Scientist: The target is a DUF2478 domain-containing protein from an unclassified Hyphomicrobium.

Target sequence: MFNSDDRSVVKIGGASAALHGIEADRIVAVQGGETADIQALLSSLAEQWCANGLKVVGVVEDITPGVRKACGGSVLRNVCSGARYALYQDLGSNSTACCLDPAGVADACQDVIREMDACDVVVLSKFGKLEAERSGLLDAFVRAGFLSKPVLTSASPAFSPSYLGFVGQFGALVPADESYLKAWMSRHRH

Starting minibinder, 65 residues: SREERIERIMELIEEFLEKNPDAAKMDPFDAFEAFLEEMQELGNDDVVPIMEFATYLQVYKERRQ

The two are predicted to dock like this:
């Protein structure tokens, strides 16, 4: 029964009540482990969900053996179409500097957005430096929010504060655990 | 509390949309920037993440349906 203080009034339409039923983990970022293991987990889940009839959209990092590892993955791969996007500019040998290819990331982001309206889940490789600076895949995160889509992503500890500040009460940091993420998907299925 | 914050933010969004009836049809980033400007005009210092704004706006759109 409503019995709050004098200024506490439930507003018209029950929008507040509807939001009270929305789970705090609609957006989850896995944490824990090496980038390659996390991306393999995201890729494996996307493949399994697609094989089970879910419409999965998004990108993962496709890490190629023998590629220089200063910046992590080699390319972004669209999980639905298999399209590949350059993640790094080729700077030659022995560079310790990471030079991301903003055009490749932007192209990936636009493709994911175009595919998103009918999807069951969005898989985004990571919330990292570009996203913390309001670029990279950020528009896909935001579009997924406006479409109320479940989102699976990753975030390194360095970007946990930025990620949590971005998602607010509708996002969480979770362990990189396949059983947990399968249960998570089952809870967010429509 | 989470509930009190939700009620406060939804009230602000409803007031914003009453003043800006076309905002629900705007580009989401433009709608969010306009909402932040309104909060600043009111002297409201609440931090509203864009993902929460997006969720609340979608709930509003669905109920207006």
């Amino acid at each position: 029964m409503f019995n709050s203080d004098d200024r506490s009034v439930v507003k018209i339409g029950g929008a507040s009540a509807a939001l009270h039923g929305i789970e705090a983990d609609r957006i989850v970022a896995v944490q824990g482990g090496e980038t390659a293991d996390i991306q393999a987990l995201l890729s494996s889940l996307a493949e399994q969900w697609c094989a089970n009839g879910l419409k999965v959209v998004g990108v993962v990092e496709d890490i190629t053996p023998g590629v220089r590892k200063a910046c992590g993955g080699s390319v972004l791969r669209n999980v639905c179409s298999g399209a590949r996007y350059a993640l790094y500019q080729d700077l030659g040998s022995n560079s310790t500097a990471c030079c991301l290819d903003p055009a490749g990331v932007a192209d990936a982001c636009q493709d994911v957005i175009r595919e998103m309206d009918a999807c069951d889940v969005v898989v985004l490789s990571k919330f990292g430096k570009l996203e913390a600076e309001r670029s990279g895949l950020l528009d896909a995160f935001v579009r997924a929010g406006f479409l109320s889509k479940p989102v699976l992503t990753s975030a390194s500890p360095a970007f946990s504060p930025s990620y949590l500040g971005f998602v607010g009460q509708f996002g969480a940091l979770v362990p990189a655990d396949e059983s947990y993420l399968k249960a998570w998907m089952s809870r967010h299925r429509h | 509390s989470r509930e009190e914050r939700i009620e406060r933010i939804m009230e602000l969004i409803e007031e914003f949309l009453e003043k800006n009836p076309d905002a629900a049809k705007m580009d989401p980033f433009d709608a969010f920037e306009a909402f932040l400007e309104e909060m600043q005009e009111l002297g409201n210092d609440d931090v509203v993440p864009i993902m929460e704004f997006a969720t609340y706006l979608q709930v509003y759109k669905e109920r207006r349906q």

How does the binder sit?

Colleague: All structures and binding effects here are computed, not measured. The binder's fourth helix supplies most of the interface. Its Met51 nestles among target Ile27, Phe141, Val142 and Phe166, while its Glu52, Thr55 and Tyr56 gather around target Phe170. The binder's first helix meets target Leu19 and Gln169, and its third reaches target Val142 and Phe146.

Scientist: Binder Arg2 hydrogen-bonds to target Gln169 and the Ile22 backbone, and binder Ile50 rests on target Val142 and Phe166. Does the R2W/I50L mutant gain or lose affinity?

Colleague: It loses predicted affinity, so the starting design remains the parent. No reliable pose emerges. Losing arginine's hydrogen bonds may matter, but the two substitutions cannot be separated.

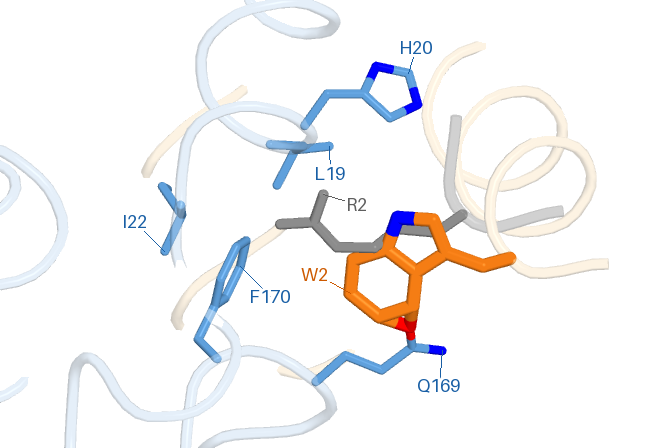
R2W near target Ile22 and Gln169, with the old side chain gray, the new one orange and target residues blue. Here and below, any dashes link polar atoms that lie close in one sampled model; the discussion ignores those that don't recur across predictions.

Scientist: Binder Arg63 hydrogen-bonds to the target's Gly14 backbone and touches Ala15. Does R63Y enhance binding?

Colleague: No, predicted binding is about the same, and the parent stays. Tyrosine lies against target Gly14, Ala15 and Ala18, perhaps trading the hydrogen bond for comparable packing.

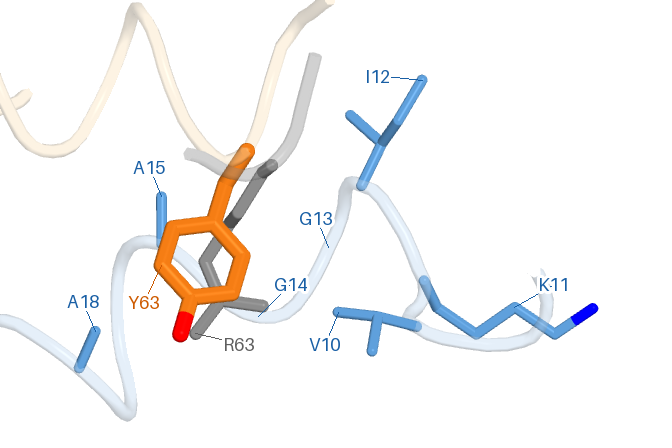
R63Y beside target Gly14, Ala15 and Ala18.

Scientist: Binder Met51 occupies that hydrophobic patch around target Phe166, also touching Gly145 and Val167. Could M51I give a tighter hold?

Colleague: Yes, a tighter hold is predicted, and this becomes the parent. Isoleucine keeps those contacts except Gly145 and adds a backbone-to-backbone hydrogen bond with target Phe166. Its shorter, stiffer side chain may let the backbones settle together.

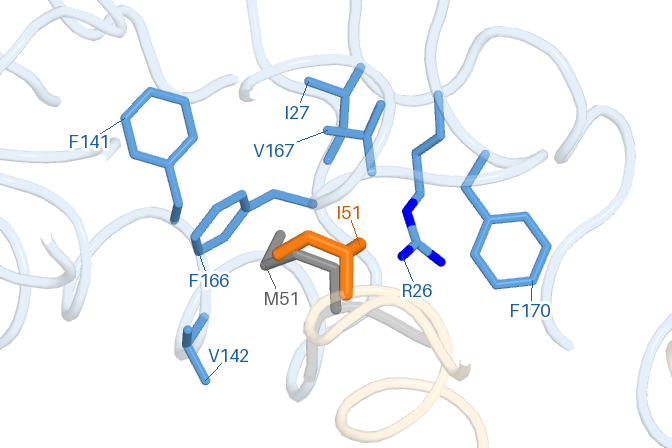
M51I among target Ile27, Phe141, Val142 and Phe166.

Scientist: Binder Ala54 and Gln58 both touch target Phe146. Does A54V/Q58R leave binding intact?

Colleague: Yes, and it greatly improves predicted binding, so both join the parent. Valine reaches target Gly145 as well as Phe146, and arginine lies against that ring, though binder Ile50 and Ile51 shed some packing. Valine may fill a gap, and arginine suits aromatic faces, but neither can be credited alone.

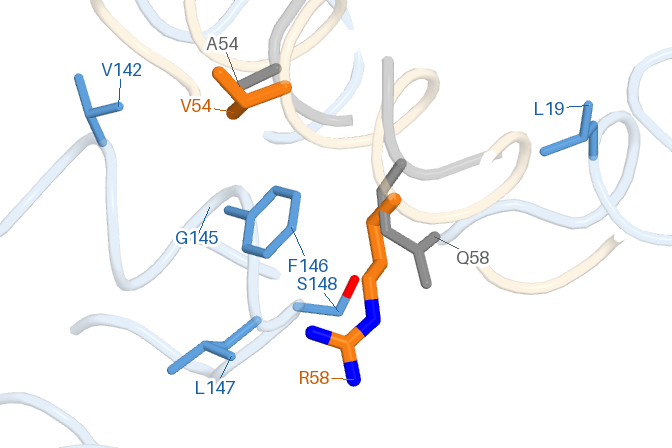
A54V/Q58R beside target Gly145 and Phe146.

Scientist: Binder Glu11 has no lasting target contact, while Phe29 now meets target Arg134, Leu138 and Val142. Is E11R/F29T harmful or helpful?

Colleague: Neither; it is modelled as roughly neutral and is not kept. Arginine finds no steady partner, and threonine only grazes target Asp139 and Val142, suggesting that the binder's ring there is dispensable.

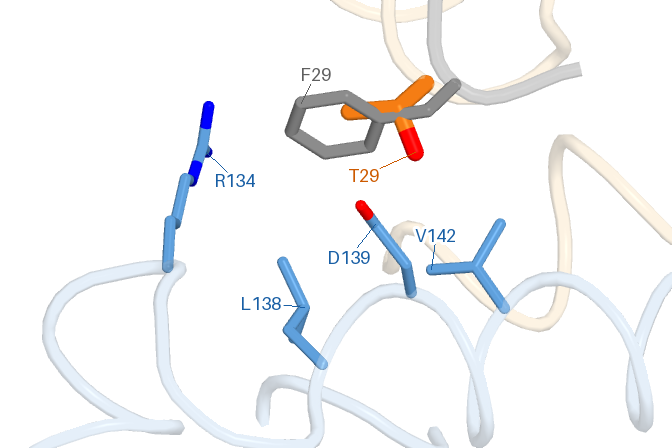
F29T near target Arg134, Leu138, Asp139 and Val142.

Scientist: Neither Glu7 nor Glu11 of the binder steadily touches the target. Tell me whether E7F/E11I gains or loses affinity.

Colleague: It loses a great deal of predicted affinity, and the parent stands. There is no dependable pose to explain why. Replacing both charges with greasy side chains might disturb the first helix or how it docks.

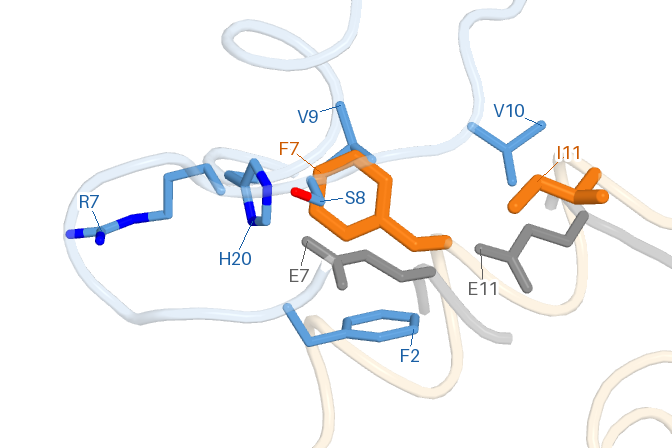
E7F/E11I laid onto the parent's pose, near target Phe2, Val9 and His20.

Scientist: Does E7W alone, replacing that same unengaged binder Glu7, enhance binding?

Colleague: No, computed binding is essentially unaltered, so glutamate stays. Tryptophan reaches target Val9 and Ile12 without evident benefit. An aromatic is therefore tolerated here, which suggests the previous loss involves E11I, the combination, or something particular to phenylalanine.

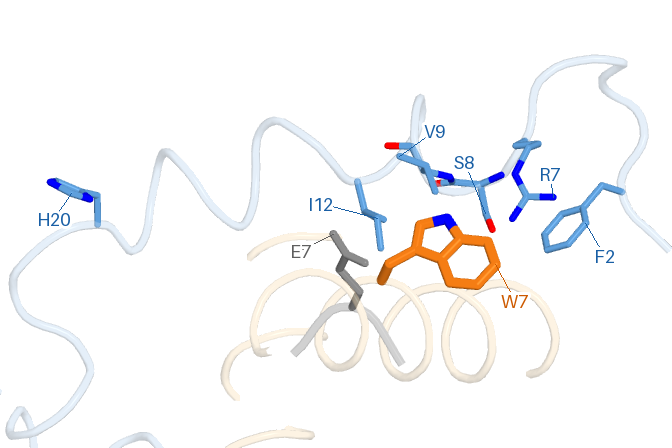
E7W beside target Val9 and Ile12.

Scientist: Binder Leu36 only brushes target Arg134. Could L36E give a tighter hold?

Colleague: Yes, the modelled hold is tighter, and this mutant is the new parent. Glutamate forms a salt bridge with target Arg134, probably turning a marginal contact into a useful pairing of opposite charges.

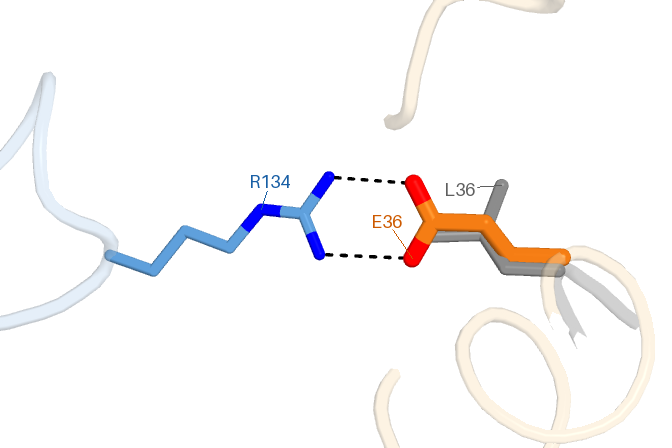
L36E beside target Arg134.

Scientist: Binder Pro49, in the loop before the fourth helix, rests on target Gly168. Does P49S leave binding intact?

Colleague: Yes, essentially untouched in the prediction, and proline stays. Serine hydrogen-bonds to the backbone of target Phe166, but binder Ile50 loses its own backbone bond to that residue, so the changes may cancel.

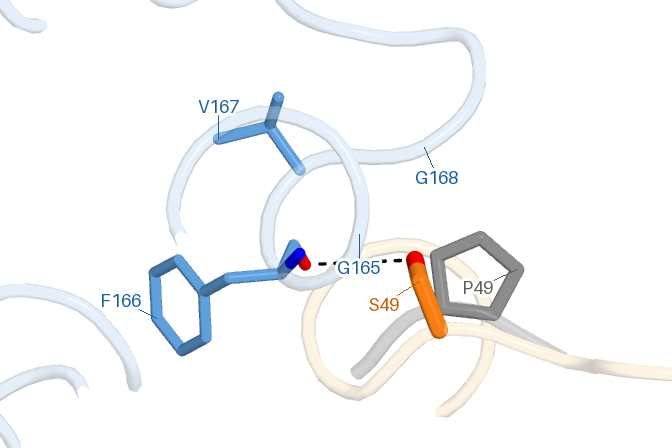
P49S near target Phe166 and Gly168.

Scientist: Binder Glu36 pairs with target Arg134. Is E36Q harmful or helpful to the complex?

Colleague: Harmful, by prediction, so the parent keeps glutamate. Glutamine still hydrogen-bonds to target Arg134, but the salt bridge goes, as does binder Phe29's contact with that arginine. Since glutamine is similar in shape and leucine also fares worse than glutamate, the negative charge appears to be what counts.

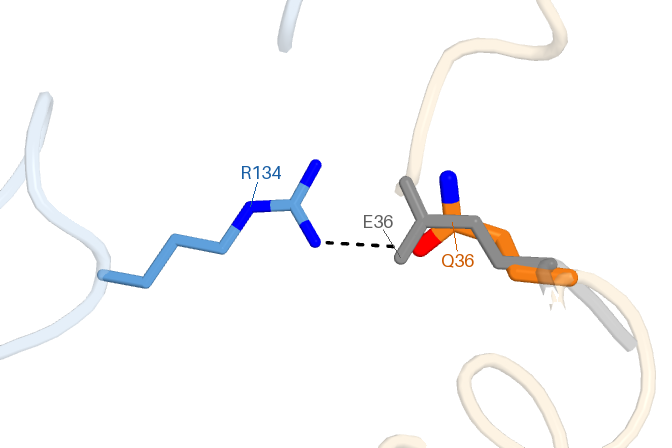
E36Q beside target Arg134.

Scientist: Binder Tyr60 and Arg64 make no persistent contact with the target. Does Y60E/R64K gain or lose affinity?

Colleague: Neither; expected affinity is about unchanged, and the parent remains. Binder Val59 picks up target Leu19, but the new side chains stay unengaged, which probably explains the indifference.

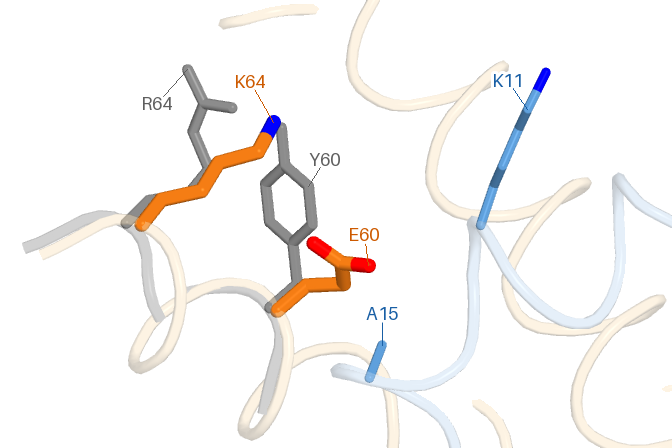
Y60E/R64K with target Lys11 and Ala15.

Scientist: Binder Thr55 touches target Ile22 and Phe170 and hydrogen-bonds to Arg26, while binder Arg63 now just skims target Ala18. Does T55R/R63T enhance binding?

Colleague: No, predicted binding stays level, and neither is kept. Binder Arg55 makes a salt bridge with target Glu23 and a hydrogen bond to Ser148, but sits close to the target's positive Arg26, which may offset those gains. Binder Thr63 has no stable contact.

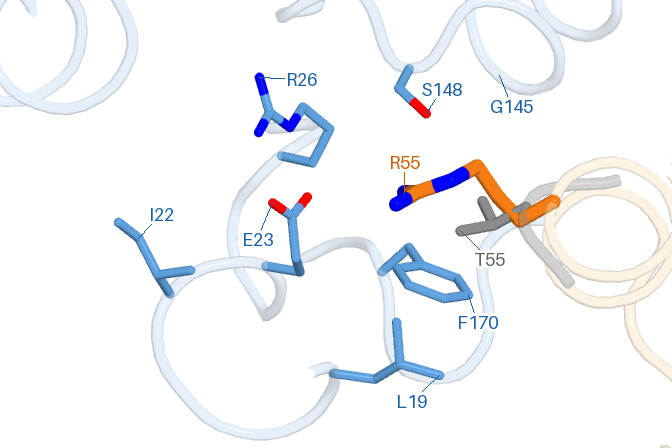
T55R among target Glu23, Arg26, Ser148 and Phe170.

Scientist: Could T55I, removing the binder hydroxyl beside target Arg26, give a tighter hold?

Colleague: No, the computed hold stays similar, and threonine remains. Isoleucine still meets target Ile22 and Phe170, without the hydrogen bond. That bond seems nonessential, although contacts also shift elsewhere and may compensate.

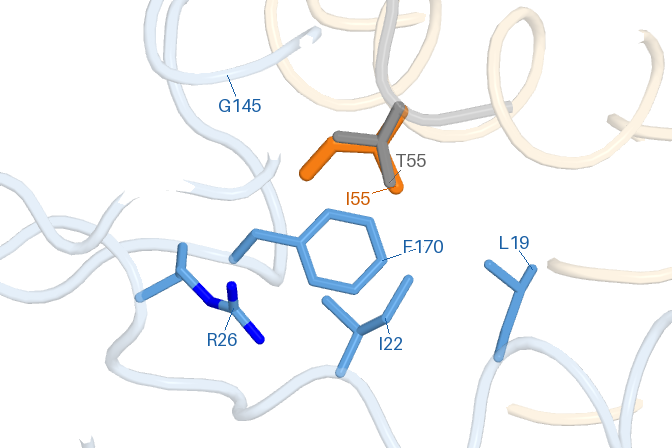
T55I among target Ile22, Arg26 and Phe170.

Scientist: Binder Ile6 leans on target Gln169. Does I6K leave binding intact?

Colleague: Yes, modelled binding hardly moves, and the parent is unchanged. Lysine makes only glancing contact with target Leu19 and Gln169, so close packing here probably contributes little.

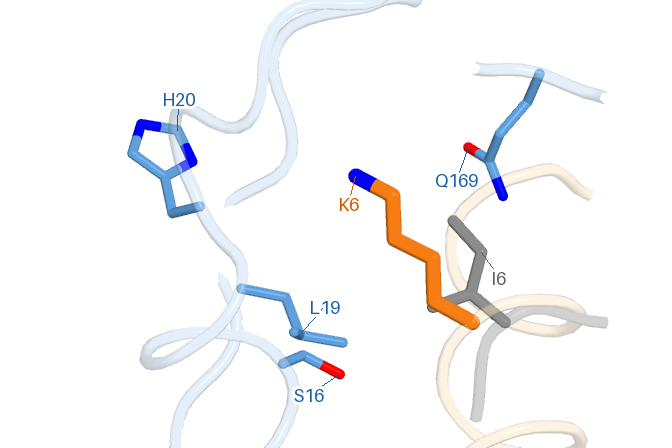
I6K near target Leu19 and Gln169.

Scientist: Binder Glu52 lies along target Gly168, Gln169 and Phe170, hydrogen-bonding to the Gln169 backbone. Is E52H harmful or helpful?

Colleague: Neither; the prediction is roughly neutral, and glutamate stays. Histidine reproduces both the packing and the hydrogen bond, suggesting that fit against this loop matters more than negative charge.

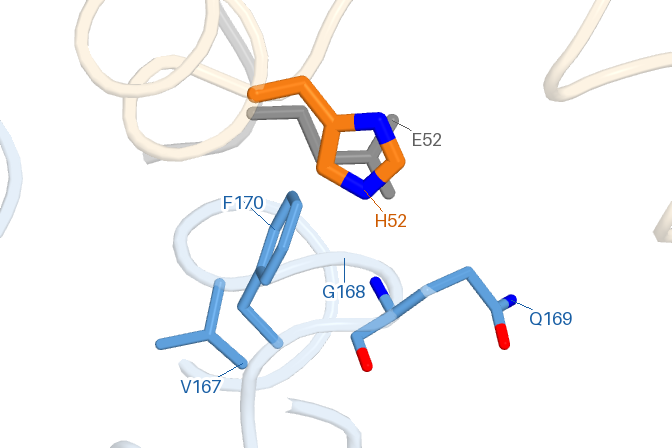
E52H beside target Gly168, Gln169 and Phe170.

Scientist: Binder Pro28 sits against target Phe146. Tell me whether P28S gains or loses affinity.

Colleague: Neither; predicted affinity is much the same, so proline stays. Serine touches the same ring, so another small residue apparently serves.

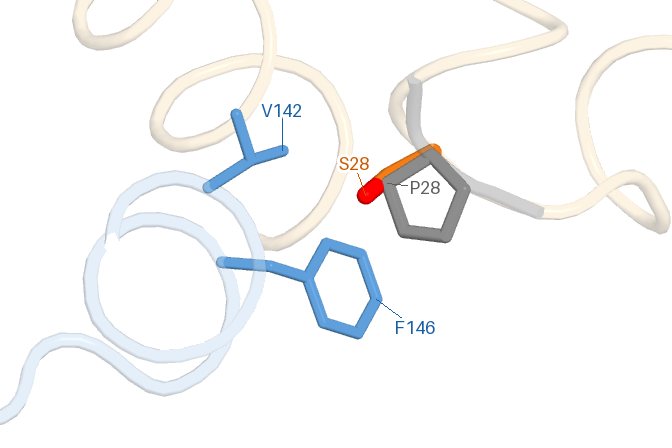
P28S near target Val142 and Phe146.

Scientist: Which design comes out best overall?

Colleague: The one carrying L36E/M51I/A54V/Q58R. It is predicted to bind far better than the start, with a confidently modelled interface.

Its sequence: SREERIERIMELIEEFLEKNPDAAKMDPFDAFEAFEEEMQELGNDDVVPIIEFVTYLRVYKERRQ

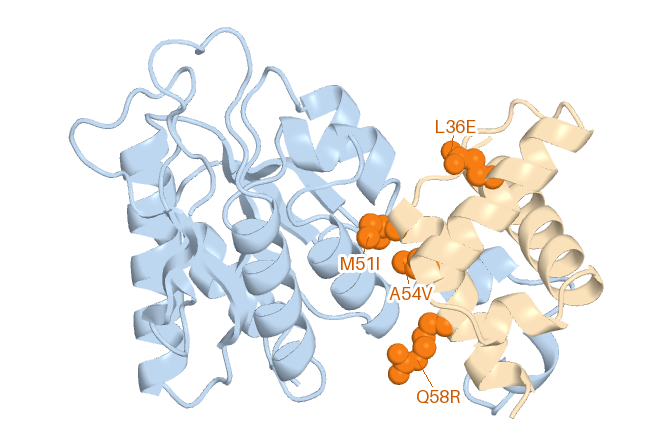
The whole final complex, with the target pale blue, the binder pale orange and the L36E/M51I/A54V/Q58R side chains as orange spheres.

Scientist: What does this target want from a binder?

Colleague: The predictions favor a fourth helix with compact, branched Ile51 against target Ile27, Phe166, Val167 and Phe170, and with binder positions 50 and 51 hydrogen-bonding through their backbones to target Phe166. They favor the binder's small hydrophobic Val54 and long Arg58, as a pair, around target Phe146, and a negative charge at binder position 36 facing target Arg134.

Binder positions 52 and 55 accept different side chains that keep contact with target Phe170. Binder Tyr56 also sits there, though no substitution tests it. Extra peripheral packing from binder positions 7 and 63 brings no predicted gain.

The predictions argue against neutralizing binder Glu36, against R2W/I50L, and especially against making binder Glu7 and Glu11 hydrophobic together, even though neither steadily touches the target.